The binder covered a largely helical surface of the target, an Asp23/Gls24 family envelope stress response protein from Tissierellia. On these helices and their adjoining loops, methionines and aliphatic side chains lay among glutamates, lysines and other polar residues.

The target sequence was: MNKNKFENGSIKISNDIFYMITAMATIEVEGVKSIVGVPSDAEKINAKNSKKGIEINFLESGIEISVKVSVEYGQKLEEIVKKIQENIKLKVEVMTSIKVLGVNICIESVEK

The starting binder, an antibody Fv with heavy (HC) and light (LC) chains, was: VH: QVQLLESGAVLARPGTSVKISCKASGFTFIFYAMHWVKQRPGQGLEWIGGNTALVDRTMYDPKFQGRVTITADTSTSTVFMELSSLRSEDTAVYYCARIGLAYLDYWGQGTLVTVSS VL: DIQMTQSPSSLSASVGDRVTITCKASQDVSYAYSWYQQKPEKAPKSLIYYTDYLTDGVPSRFSGSGSGTDYTLTISSLQPEDFATYYCLQLGINYATFGGGTKVEIK

A model of the two together, with the target as the first chain:
């Protein structure tokens, strides 16, 4: 029995929301400096700027997400990538009920 | 600084309603789910439900659905919980909490609701 | 219906003891698991998120592990400040479920 089933078909989620959730879920991970082209200040993230550095493929069975990030110097890259992937997947799925099929993280730069 | 400040203690009679609040500060309110958690005296933690303002989504544990209403006011960064048809077993501390990295990372101080017959 | 069975419900231990607390989910789902510590008259404090990541400021004597339906919190060498009640939480898409709690008392 689905005890917390997502209610009724009147809920509408625009594609822009997925970019905003992804951006927020990425920048809140410790060690992430920025998403390429997206403000690091969460209060400045909006529907338009959140699409920079993020690609989302909308498929029938779910979505695939790719994010280009800049990380702080001295981070364990494999560990930070895992944290970003996990946070994006859960936050998107919890907030939207849409399955995340995969998350690809590209580390574009390492900055001091 | 992230802070969650809950409204003050309430003394209520059986059969009435109570509405308590949780004012958030120090973060962008609409990006975080805000949850309510019940704890009866000497008992464990019980999840009640939550609200995510960005997607205008509210969810409830079935045990509370029909008696609880969770709402949010984004202009004041405040989440509310209203519990109706109060009973003695509703005597509890009610916590608000924020979902951060997939856990309840910040908690309010708790609001004691006492239902006395 | 997802349930979290936490055991034991209480235990008595001495300073320096190794303590293990378990939570079992009723179904094998890929959701986030976290652990909380609560002292009397206080809000819970987070210890562990994503099964095994320590939250900031939590001593390294705390650790988490688990997979599938079985999750554990371990305190490697119990300290006086660790006598408290501990809860696990499963966070899912449309729900959150706490374990029943484990009271850790001084022996």

All structures and all effects of sequence changes were inferred by computation, not measured. Residues are numbered sequentially along each chain, and those without an HC or LC label belong to the target. Each design applied a set of swaps to the reference, the best design up to that point. The starting Fv, which could not be placed reliably on the target, was the first reference.

The first design, LC Y53E/I93Y/N94Q, changed one residue in CDR-L2 and two in CDR-L3, none with assignable contacts. It was predicted to be deleterious and was set aside. Its placement remained uncertain, so no contacts could explain the result.

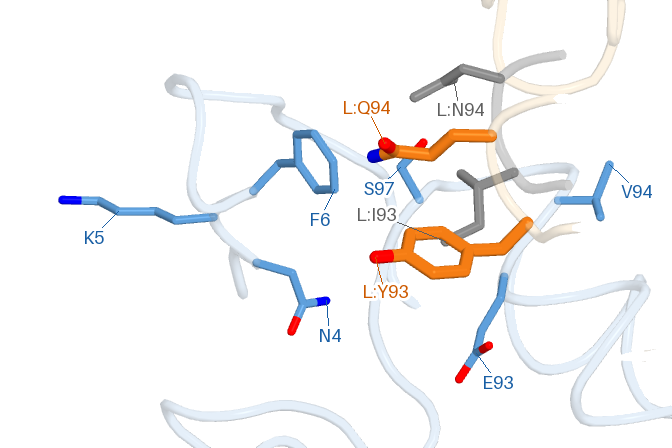
LC I93Y/N94Q with target E93, V94 and S97; in the close-ups, old side chains are gray, new ones orange and target residues blue. These views use one predicted model apiece and draw its polar contacts as dashes; the text goes by what most predictions agree on, which may be fewer bonds.

HC G100S in CDR-H3 was combined with LC Y50K in CDR-L2, again at positions with no known partners. The pair was predicted to be beneficial and became the reference. The Fv now had a defined position, with LC K50 forming a salt bridge to E86 and resting against L90. That charge pair may have helped locate the binder, although HC S100, which made no consistent contact, could have contributed by stiffening its loop.

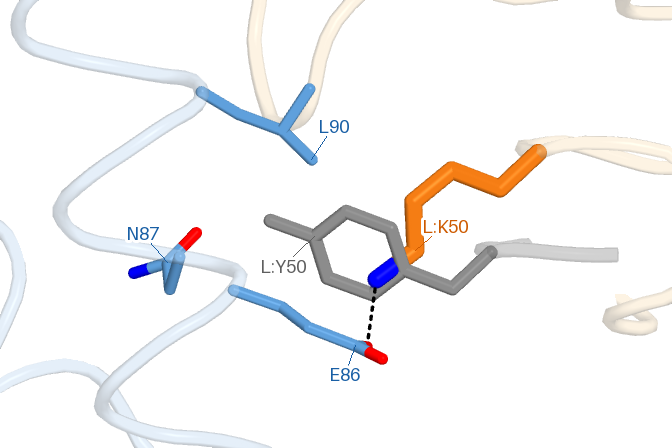
LC Y50K with target E86, N87 and L90.

In HC A102G/LC Y31K, the CDR-H3 alanine had rested on L90, while the CDR-L1 tyrosine had covered L90, E93 and V94 and hydrogen-bonded to E93. The predicted effect was strongly beneficial, and both swaps were kept. LC K31 formed a salt bridge with E93 and lay against V94, whereas HC G102 only grazed L90. HC L101 reached E28 and LC A32 reached L90, suggesting that removal of bulk let the loops settle differently. The gain came despite LC D56 approaching the like-charged E30 and the loss of hydrogen bonds from HC Y32 to E28 and HC R57 to S97.

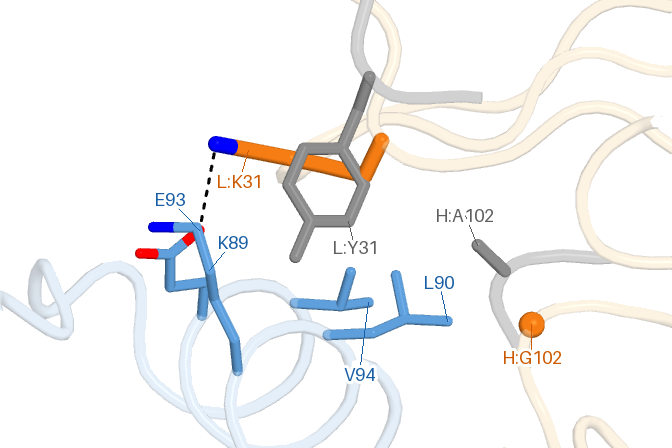
LC Y31K and HC A102G with target K89, L90, E93 and V94.

HC L101V/LC Y53S shortened a leucine that lay against E28 and N87 and removed a tyrosine hydrogen-bonded to E86. This design was predicted to be deleterious. HC V101 only brushed the target, LC S53 had no stable partner, and HC L54 lost M20. Both replacements probably lacked the necessary reach.

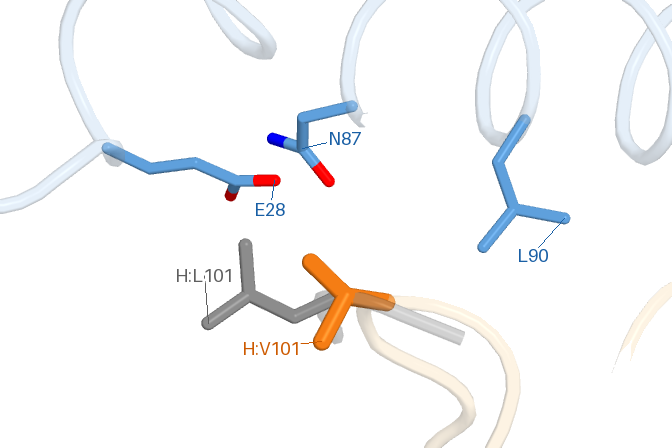
HC L101V with target E28, N87 and L90.

HC I99L/G102L altered two CDR-H3 residues, an isoleucine without a regular contact and the glycine that skimmed L90. The prediction was strongly deleterious. The Fv could no longer be placed reliably, perhaps because leucine crowded the space beside L90 or the swaps reshaped the loop.

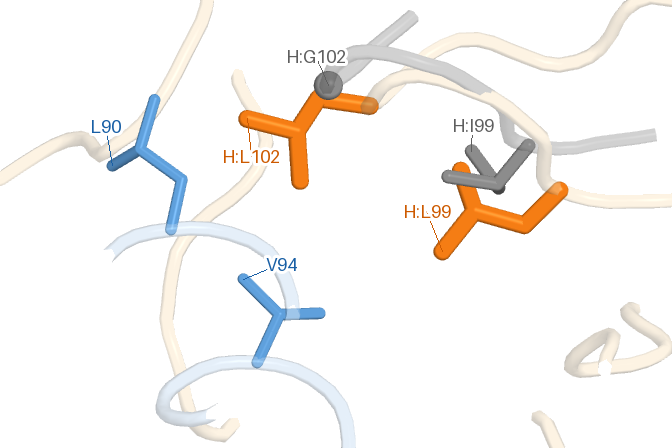
HC I99L/G102L with target L90 and V94.

HC T28V/T52A was then joined with the reversion LC K50Y. In CDR-H1, HC T28 had touched E43 and hydrogen-bonded to its backbone, and in CDR-H2, HC T52 had contacted M95. LC K50 by then hydrogen-bonded to N87 and lay against L90. Predicted to be beneficial, the design became the reference.

HC V28 covered A42 and E43, HC A52 retained M95, and LC Y50 kept the bond to N87 while spreading over E86, N87 and L90. Elsewhere, HC R57 gained T96, HC L101 gained V29 and LC Y49 bonded to K83, although HC L54 lost M20 and LC K31 lost E93 and V94. Broader packing may have outweighed the lost salt bridge, but no single swap could be credited.

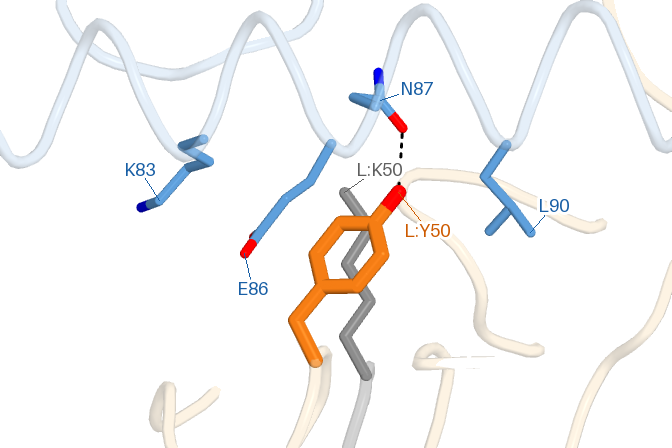
LC K50Y with target K83, E86, N87 and L90.

HC L101P/LC I93V replaced the leucine spanning E28, V29 and N87 and an isoleucine touching E93 and S97. Together they were predicted to be strongly deleterious. LC V93 kept both partners, but HC P101 kept only N87. The proline, which has little reach and constrains the backbone, was the likelier cause.

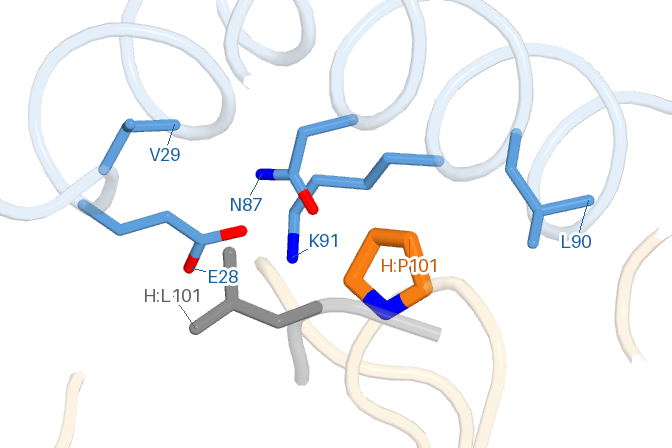
HC L101P with target E28, V29, N87, L90 and K91.

The same leucine was changed in HC L101V/LC Y49G/Y50F, along with the tyrosines that hydrogen-bonded to K83 (LC Y49, in the framework) and N87 (LC Y50). A strongly deleterious effect was predicted. HC V101 held only N87, adding a backbone hydrogen bond, and LC G49 had no steady partner. LC F50 preserved the ring's packing but had no hydroxyl to bond with N87. HC F31 also lost I45 and HC R57 lost T96, so the cost was probably spread across the interface.

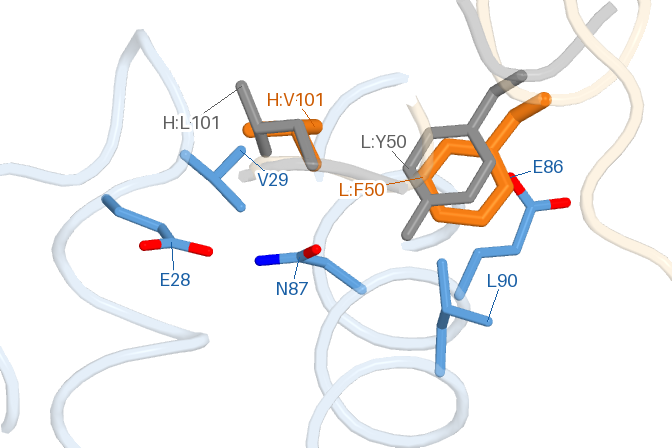
LC Y50F and HC L101V with target E28, V29, E86, N87 and L90.

HC Y32W/LC Y49R/Y53I exchanged three tyrosines, the first resting on M24 and the other two engaging K83. This set was predicted to be strongly deleterious. HC W32 made only glancing contact with M24, E28 and K91, neither new LC residue held the target, and LC Y50 lost its packing against N87. Tyrosine plausibly suited K83 because its ring can lie along the lysine chain and its hydroxyl can accept a hydrogen bond, whereas arginine brings a like charge.

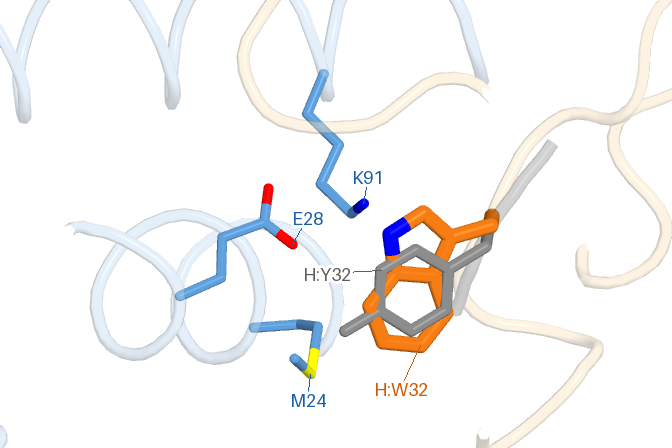
HC Y32W with target M24, E28 and K91.

In HC R57E/LC A32S, the CDR-H2 arginine had hydrogen-bonded to the V94 backbone and lain along T96 and S97, and the alanine had touched L90. The predicted outcome was deleterious. HC E57 merely brushed M95, and LC S32 was only weakly in touch with L90. HC V55 gained M95, but LC Y49 lost its bond to K83. Glutamate cannot donate a side-chain hydrogen bond to a backbone carbonyl, which may account for part of the decline.

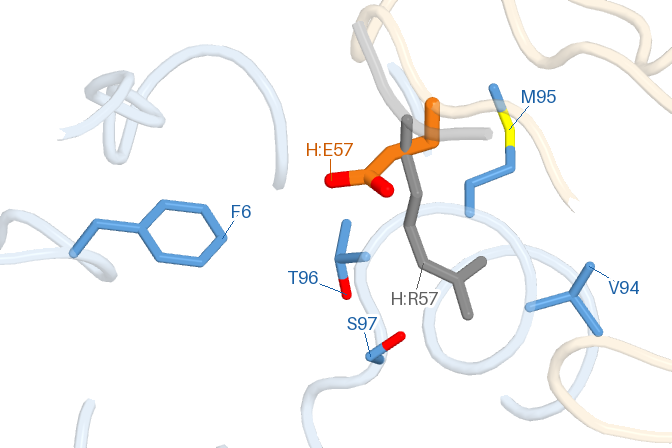
HC R57E with target F6, V94, M95, T96 and S97.

HC F31W/Y32T changed adjacent CDR-H1 aromatics. The phenylalanine had contacted M20, M24 and I45, with a backbone hydrogen bond to K91, and the tyrosine had contacted M24. The pair was predicted to be strongly deleterious. HC W31 kept most of these interactions and bonded to the A42 backbone, but lost I45. HC T32 had no lasting contact, and HC V28 lost A42. The new bond apparently could not compensate for the reduced nonpolar cover.

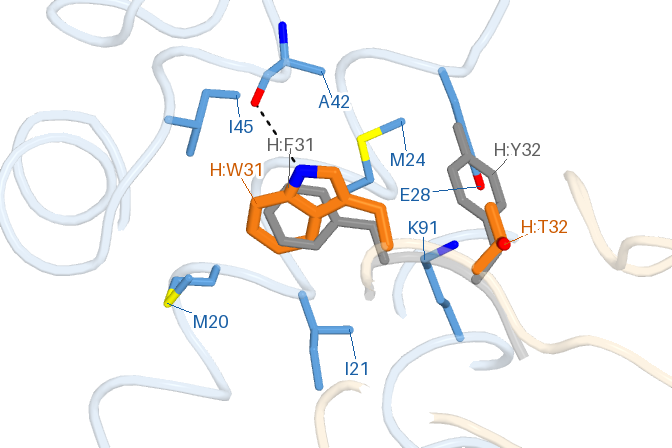
HC F31W/Y32T with target M20, I21, M24, E28, A42, I45 and K91.

HC L54N/R57Y replaced the CDR-H2 leucine seated among I17, I21 and M95, together with the arginine bonded to the V94 backbone. The effect was predicted to be strongly deleterious, and the model no longer gave a dependable placement. A polar amide would suit that hydrophobic patch poorly, though the loss of arginine could also have been responsible.

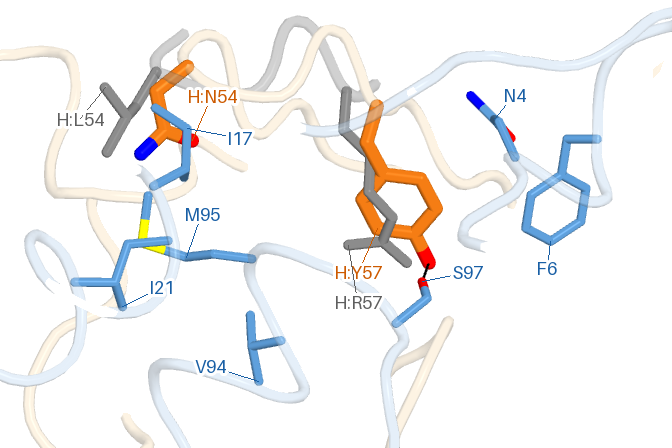
HC L54N/R57Y with target I17, I21, V94, M95 and S97.

HC Y32K/L101S put polar side chains in place of the tyrosine on M24 and the leucine on E28, V29 and N87. It was predicted to be strongly deleterious. HC K32 formed a salt bridge with E28 but lay near the like-charged K91, while HC S101 retained only a backbone hydrogen bond with E28. These polar interactions seemed a poor exchange for the lost packing.

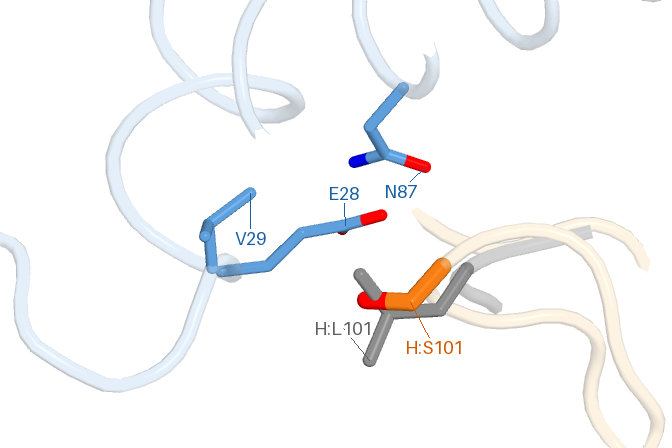
HC L101S with target E28, V29 and N87.

HC R57L/I99N/LC I93V altered the arginine along V94, T96 and S97, an isoleucine that just reached K91, and the isoleucine on E93 and S97. The combination was predicted to be strongly deleterious. HC L57 and HC N99 only skimmed the target around V94, LC V93 kept E93 alone, and HC F31 lost I45. Like the glutamate tried earlier, leucine could not supply the arginine's hydrogen bond, a plausible part of the cost.

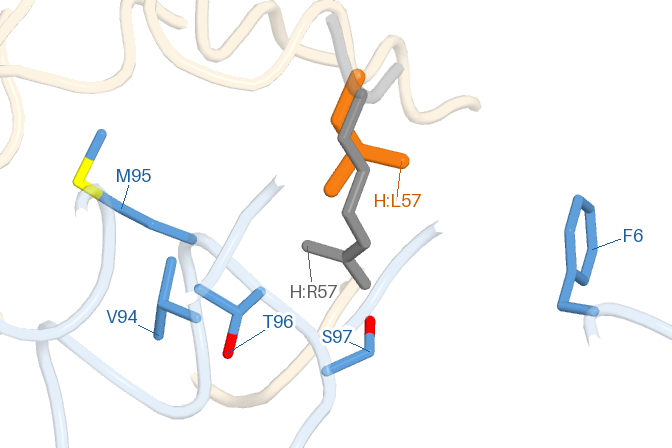
HC R57L with target F6, V94, M95, T96 and S97.

For HC L54S/LC Y50H, the outgoing leucine had touched I17, I21 and M95, and the tyrosine E86, N87 and L90. The prediction was deleterious. HC S54 hardly reached its three neighbors, and LC H50 kept only L90, losing the bond to N87. Although the salt bridge from LC K31 to E93 returned, HC L101 lost V29 and LC Y49 lost K83. Both smaller side chains probably left too much surface uncovered.

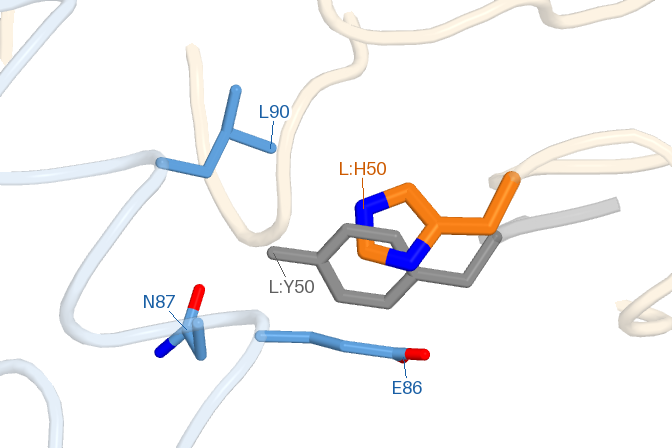
LC Y50H with target E86, N87 and L90.

HC V55T/LC I93V changed a CDR-H2 valine that touched I17 and the isoleucine on E93 and S97. This design was predicted to be beneficial and became the reference. HC T55 lay against I13 and M95 and hydrogen-bonded to the M95 backbone, while LC V93 retained only E93. Threonine, similar in shape to valine but carrying a hydroxyl, offered the likelier explanation, though it was not tested alone.

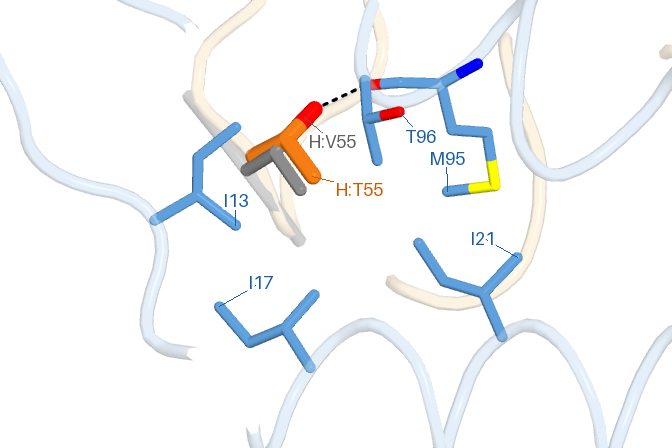
HC V55T with target I13, I17, I21, M95 and T96.

In HC L101V/G102L, the leucine had spanned E28, V29 and N87, with a backbone hydrogen bond to E28, and the glycine had grazed N87 and L90. The swaps were predicted to be strongly deleterious. HC L102 contacted E86, N87 and L90, but HC V101 kept only its packing on E28. LC Y50 lost L90 and its bond to N87, and HC F31 lost its bond to K91. The added leucine appeared to compete for surface that the LC tyrosine already occupied.

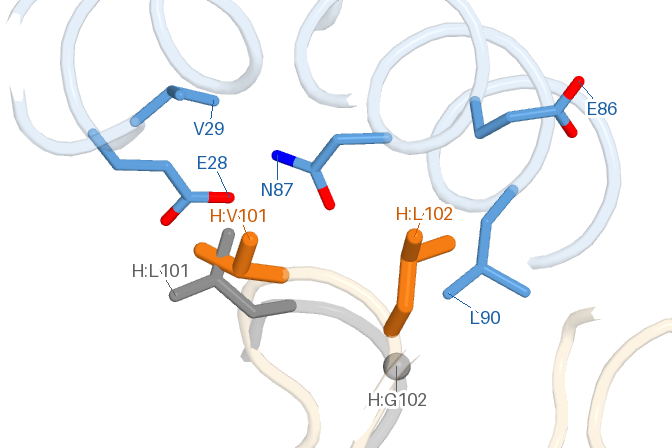
HC L101V/G102L with target E28, V29, E86, N87 and L90.

The best design overall was thus the one that introduced HC V55T/LC I93V. It carried HC T28V/T52A/V55T/G100S/A102G and LC Y31K/I93V, had a confidently modelled interface, and was predicted to be a large improvement on the starting Fv.

Its sequence was: VH: QVQLLESGAVLARPGTSVKISCKASGFVFIFYAMHWVKQRPGQGLEWIGGNAALTDRTMYDPKFQGRVTITADTSTSTVFMELSSLRSEDTAVYYCARISLGYLDYWGQGTLVTVSS VL: DIQMTQSPSSLSASVGDRVTITCKASQDVSKAYSWYQQKPEKAPKSLIYYTDYLTDGVPSRFSGSGSGTDYTLTISSLQPEDFATYYCLQLGVNYATFGGGTKVEIK

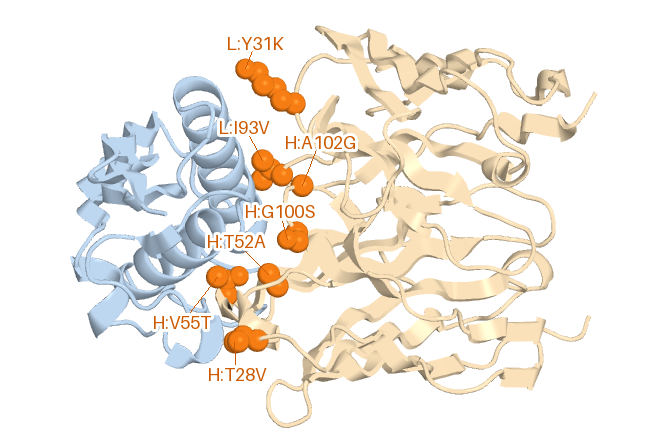
The final complex, with the target in pale blue, the binder in pale orange and side chains that differ from the start as orange spheres.

Because swaps were always combined, the preferences at individual positions remained inferences. The predictions favored nonpolar cover of the target's hydrophobic patch: HC F31 on M20 and M24, HC L54 on I17, I21 and M95, and HC A52 on M95, with HC V28 nearby on A42 and E43. They also favored hydrogen-bond donors facing the target backbone, namely threonine at HC 55 for M95 and arginine at HC 57 for V94. In CDR-H3, the preference was for leucine at HC 101 to span E28, V29 and N87, with glycine at HC 102 leaving room beside L90. Tyrosines were favored at LC 49, 50 and 53 along K83, N87 and L90, and at HC 32.

The changes to avoid, on these predictions, were shorter or polar residues at HC 54 and 101, bulk at HC 102, and replacement of HC R57 or those tyrosines. New salt bridges were not enough where they came at the expense of packing.